The binder covers a largely hydrophobic stretch of β-sheet, and the loops beside it, on a TonB-dependent receptor plug domain-containing protein from Bacillus.

Target sequence: MIESLILVEGQNISTEALRSMSLGNAKQLVIGVTTSAKGVILQVNATSSSYLGSALLEISQVPGVTNVLTLKLENTQ

Starting minibinder, 69 residues: SPLPLRVTVRGRTFEATSAEEMRRKVADFLREQGSSPRTLRKAARQVDALAESVRILNEPLRVELDLPQ

This is the structural model for those sequences.
Amino acid sequence: MIESLILVEGQNISTEALRSMSLGNAKQLVIGVTTSAKGVILQVNATSSSYLGSALLEISQVPGVTNVLTLKLENTQ
Amino acid sequence: SPLPLRVTVRGRTFEATSAEEMRRKVADFLREQGSSPRTLRKAARQVDALAESVRILNEPLRVELDLPQ
């Protein structure tokens, strides 16, 4: 299991769209919106880096998203 | 007491109790490594995202930053 925090950056990003989308073999949880209003923080859990990469690609296609930044949680296995 | 932030950058681990302190430590390290201003800005954004996550989750977290070489 790979656990990551994902900063989704852009403008007018729907948190409902991020919460409700199906990411196949990955699972996402909306953690919150940044204080600066620059983005949305998700936790994305995937069983492989390939599934994580596919999930990030799908997230990047959500309307308003201009960039996706990944922070890998180190206590994850 | 504030929850610690723990960050790994290119194999080096940093600890701080504020986003400002962590940004400074990481920026200093990346400058010594010759990193571009774009890389420094990307690192700062990731540190801020970590700090927000620690605040929202109310848990200490340890993360590895995603930066180009």
């Amino acid at each position: 299991m790979i656990e990551s925090l994902i900063l989704v950056e852009g403008q007018n990003i729907s948190t409902e769209a991020l919460r409700s989308m199906s990411l196949g073999n990955a699972k996402q949880l909306v953690i919150g919106v940044t204080t600066s209003a620059k983005g949305v923080i998700l936790q994305v859990n995937a069983t492989s880096s390939s599934y994580l990469g596919s999930a990030l690609l799908e997230i990047s296609q959500v309307p308003g998203v201009t960039n996706v930044l990944t922070l890998k949680l180190e206590n994850t296995q | 007491s504030p929850l610690p932030l723990r960050v790994t950058v290119r194999g080096r681990t940093f600890e701080a109790t504020s986003a400002e302190e962590m940004r400074r430590k990481v920026a200093d390290f990346l400058r010594e490594q010759g990193s571009s201003p774009r890389t420094l800005r990307k690192a700062a954004r990731q540190v801020d995202a970590l700090a927000e996550s620690v605040r929202i989750l109310n848990e200490p977290l340890r993360v590895e930053l995603d930066l180009p070489q």

Every structure here, and every gain, loss or tie, is a computational estimate rather than a measurement.

The binder's second helix lies across target Leu7, Ile31, Leu69 and Leu71. Its third strand pairs with the target through backbone hydrogen bonds, from binder Arg62 to target Glu74 and from binder Glu64 to target Lys72. Each mutant is made from, and compared with, the best design so far, called the working design.

## Mutant 1: K42W

With K42W, predicted association is strongly disfavored relative to the starting design. Binder Lys42, in the second helix, rests against target Leu69. The tryptophan mutant cannot be placed reliably, perhaps because a rigid indole does not fit where a flexible chain does. Lysine stays.

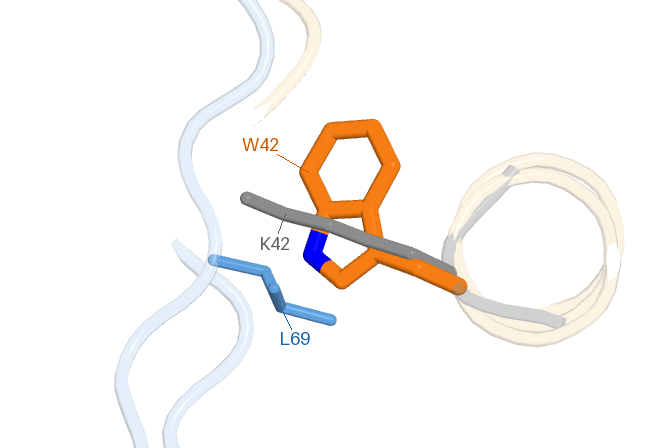
K42W overlaid on the earlier pose near target Leu69, with the old side chain gray, the new one orange and the target blue. Dashes in these pictures mark polar contacts in a single prediction; only those that persist from model to model count as bonds in the text.

## Mutant 2: P4H

With P4H, the modelled binder appears to bind less tightly. Neither residue at this loop position keeps contact with the target, and a new contact between binder Arg62 and target Thr76 does not explain the loss. Proline stays.

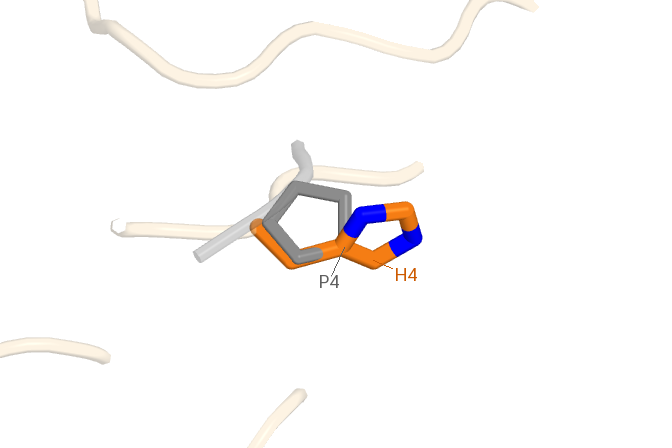
P4H, with no target residue near enough to draw.

## Mutant 3: R45N

R45N is predicted to yield a much looser binder. Arg45, on the binder's second helix, forms a salt bridge with target Glu9 and lies against target Leu69. Short, neutral asparagine loses the bridge and only grazes the leucine. The binder shifts and sheds other contacts, suggesting that arginine helps position the helix. It is retained.

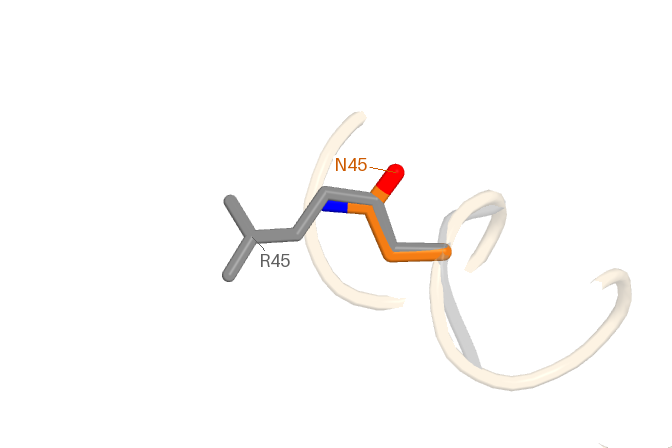
R45N, with the old binder overlaid on the new pose and no target residue in range.

## Mutant 4: A49F

A49F yields a binder expected to grip the target more firmly. Binder Ala49, in the same helix, reaches only target Leu7. Phenylalanine spreads over target Leu5, Ile6, Leu7, Ile41, Leu69, Thr70 and Leu71, probably burying hydrophobic surface that a methyl group leaves open. Binder Glu52 and Arg55 also gain hydrogen bonds to target Thr35, while binder Lys42 and Leu61 lose contacts. This becomes the working design.

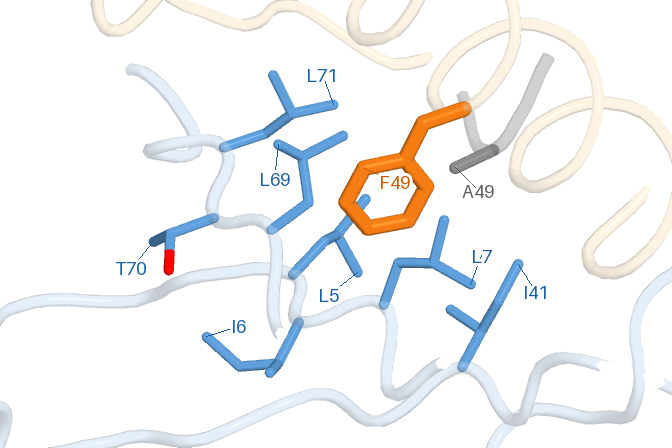
A49F among target Leu5, Leu7, Ile41, Leu69, Leu71 and their neighbors.

## Mutant 5: Q46K

Q46K, within the binding helix, favors binding in the prediction. Binder Gln46 now touches only target Leu71. Lysine keeps that contact, adds target Leu69 and hydrogen-bonds to the backbone of target Thr70. Its hydrocarbon stem likely suits the leucines while its amine reaches a carbonyl. The mutation is carried forward.

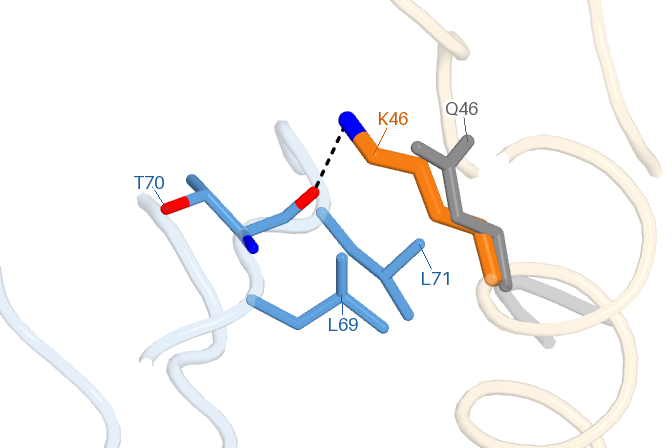
Q46K beside target Leu69, Thr70 and Leu71.

## Mutant 6: K46M

For the binder carrying K46M, computed association is disfavored. Methionine still meets target Leu71, but loses target Leu69 and cannot donate the hydrogen bond to target Thr70. A long nonpolar chain alone seems insufficient, so lysine stays.

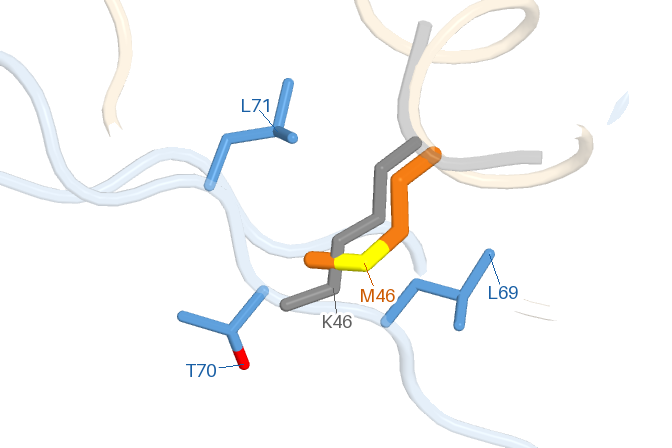
K46M beside target Leu69, Thr70 and Leu71.

## Mutant 7: F49I/E64D/L65A

With F49I/E64D/L65A, the binder is predicted to bind far less tightly, and no dependable pose emerges. Isoleucine removes the ring covering the target's hydrophobic patch. The other mutations shorten third-strand residues that pair with target Lys72 and skim target Leu71. Losing the ring is a plausible cause, but is not tested alone. The set is dropped.

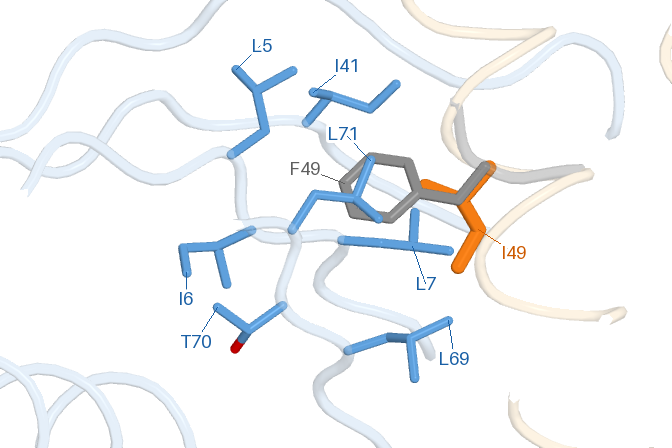
F49I overlaid on the earlier pose, among target residues including Leu5, Leu7, Ile41 and Leu71.

## Mutant 8: V63Y

V63Y yields a much looser binder in the model. Binder Val63, in the pairing strand, sits against target Leu71, whereas the tyrosine mutant has no trustworthy placement. Valine is compact and suits β-strands, and a large ring may crowd the junction. Valine stays.

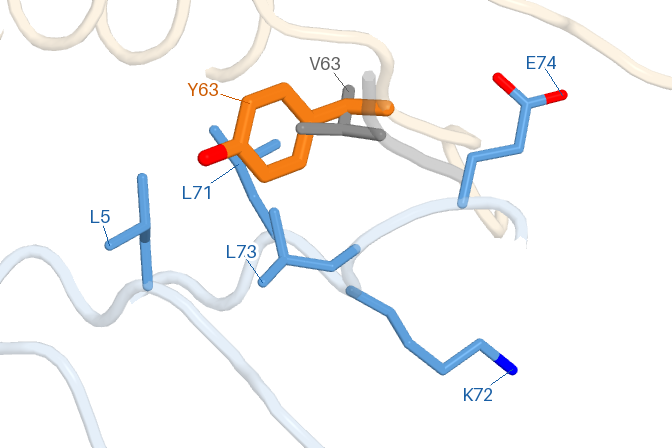
V63Y near target Leu5, Leu71, Lys72, Leu73 and Glu74.

## Mutant 9: L50D

L50D gives a binder predicted to grip far less firmly. Leu50, on the binder's second helix, leans on target Leu71. With aspartate the pose becomes uncertain, likely because burying a carboxylate against hydrocarbon is costly. The mutation is discarded.

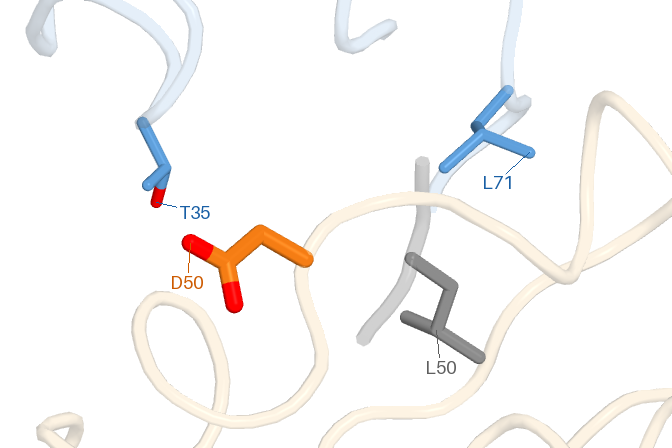
L50D overlaid on the earlier pose, with target Thr35 and Leu71.

## Mutant 10: T39I

T39I has a neutral influence on computed binding. Neither side chain, early in the binder's second helix, holds a target contact, so the added hydrophobicity apparently has nothing to cover. The working design is unchanged.

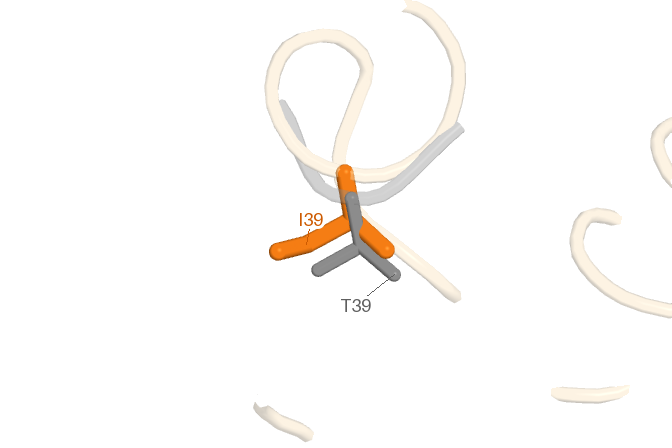
T39I, with no target residue close enough to show.

## Mutant 11: L50Y

For the binder carrying L50Y, predicted association is disfavored. Tyrosine only brushes target Leu71, where leucine fits closely. Binder Glu52 also loses its contact with target Thr34, and binder Arg55 its hydrogen bond to target Thr35. The bulkier ring may disturb how the helix sits. Leucine stays.

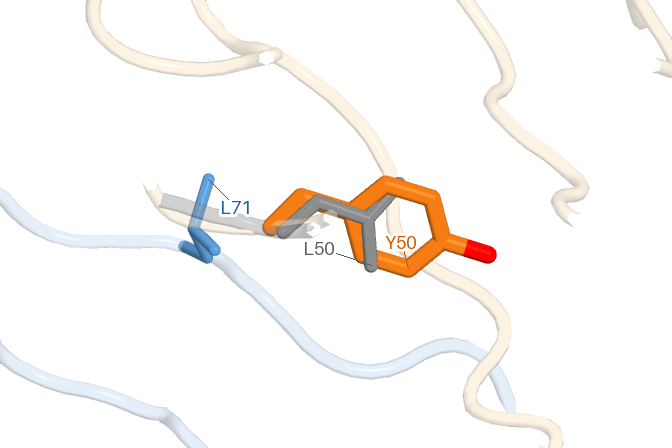
L50Y beside target Leu71.

## Mutant 12: K46M/R55L/I56T

With K46M/R55L/I56T, the modelled binder appears to bind much less tightly. These helix mutations remove hydrogen bonds to target Thr70 and Thr35 and contacts with target Leu69 and Ile31. The pose moves, and binder Glu52 also lets go of target Thr35. K46M alone costs less, so the other two probably add to the loss, in unknown shares. None is kept.

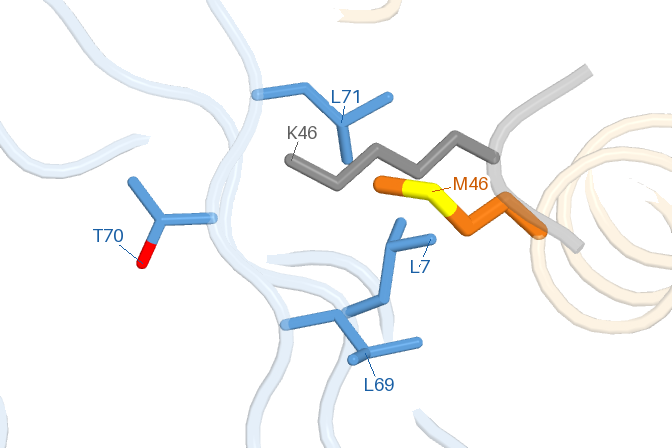
K46M with target Leu7, Leu69, Thr70 and Leu71.

## Mutant 13: K46M/L57D/P60A

K46M/L57D/P60A is expected to yield a far looser binder. Methionine again forfeits the bond to target Thr70. Binder Asp57, late in the helix, hardly reaches target Ile31, which leucine covers, while loop position 60 has no lasting contact either way. A short acid beside isoleucine may explain the extra loss, though it is not isolated. The set is dropped.

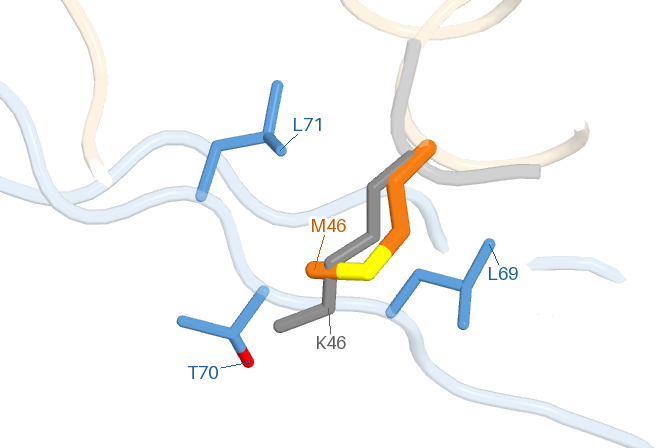
K46M with target Leu69, Thr70 and Leu71.

## Mutant 14: R6H/S53T/L57K

R6H/S53T/L57K yields a binder predicted to grip more firmly. In the helix, binder Ser53 only skims target Leu5 and Ile41, whereas threonine, with its extra methyl group, settles against both. Binder Lys57 preserves the contact with target Ile31, presumably through its long stem. Position 6, in the binder's first strand, has no stable contact before or after. The contacts point to S53T, but credit cannot be assigned. All three join the working design.

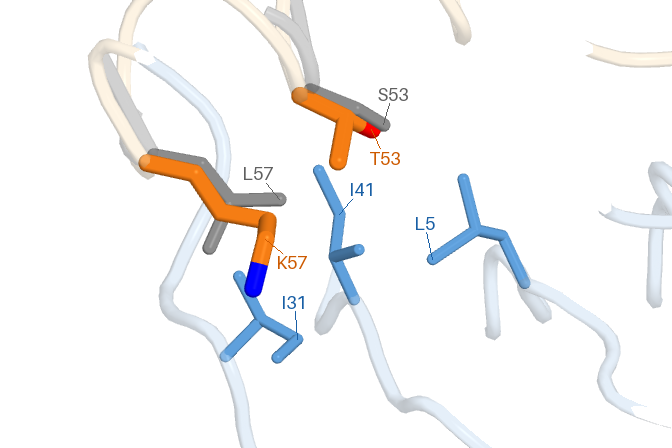
S53T and L57K with target Leu5, Ile31 and Ile41.

## Mutant 15: L65I

L65I, in the binder's pairing strand, is neutral for predicted binding. Isoleucine meets target Leu71 more fully than leucine does, but the closer contact brings no evident benefit. It is not adopted.

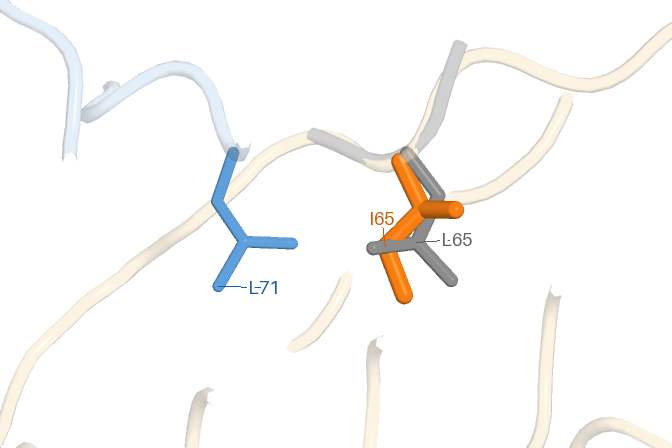
L65I beside target Leu71.

## Mutant 16: R38E

For the binder carrying R38E, computed association is on par with the working design. Neither residue at this helix position engages the target, which probably explains why charge reversal is tolerated. Arginine stays.

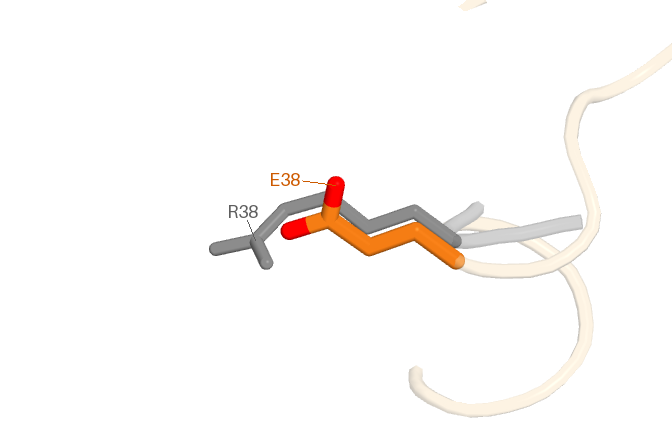
R38E, with no target residue within drawing range.

## Mutant 17: V7A/E15R/R38E

With V7A/E15R/R38E, the modelled binder appears to bind about as tightly. These positions, in its first strand, second strand and second helix, have no persistent target contacts. Binder Phe49 picks up target Thr70 without apparent benefit, and the working design stands.

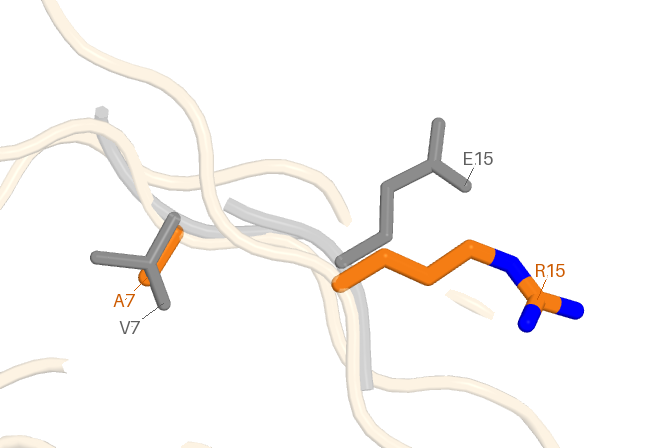
V7A and E15R, with no target residue near enough to show.

## Mutant 18: T13V/L65I/D66E

T13V/L65I/D66E yields a binder predicted to be roughly equivalent to the working design. Binder Ile65 again rests on target Leu71, and binder Phe49 adds target Thr70. Binder positions 13, in the second strand, and 66, in a loop, remain unengaged. None is carried forward.

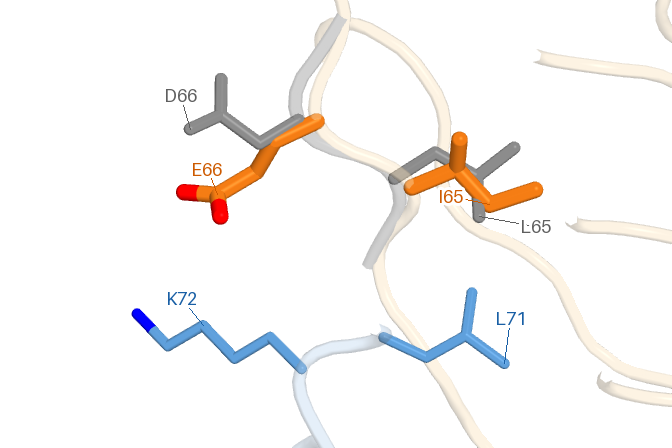
L65I and D66E with target Leu71 and Lys72.

## The final design and what the target wants

The best design is mutant 14, which carries R6H/Q46K/A49F/S53T/L57K relative to the start. It is predicted to bind far better than the starting design, with a confidently modelled interface.

Final sequence: SPLPLHVTVRGRTFEATSAEEMRRKVADFLREQGSSPRTLRKAARKVDFLAETVRIKNEPLRVELDLPQ

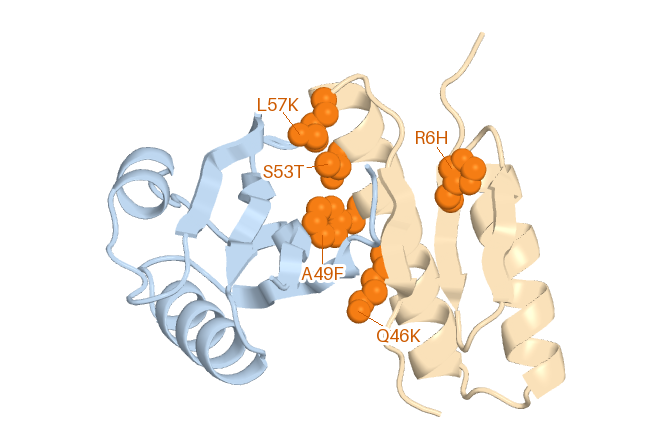
The final complex, with the target pale blue, the binder pale orange and side chains that differ from the start as orange spheres.

The predictions favor a helix that covers the target's hydrophobic sheet. That means a broad nonpolar ring, phenylalanine, at binder position 49 and leucine at 50. Threonine at 53, isoleucine at 56 and a side chain with enough hydrocarbon at 57, leucine or lysine, extend the cover, though these are tested only in combination.

Around this core, the predictions favor polar tips with partners: binder Lys46 for the backbone of target Thr70, and binder Glu52 and Arg55 for target Thr35. Binder Arg45 also appears worth keeping, although its starting salt bridge is not among the final contacts. The third strand is best left paired with target Lys72 and Glu74, with compact valine at binder position 63.

On the binder, the predictions argue against tryptophan at 42, tyrosine at 50 or 63, methionine at 46, aspartate at 50 and possibly at 57, and, for unclear reasons, histidine at 4. Most other changes away from the interface leave predicted binding about where it is.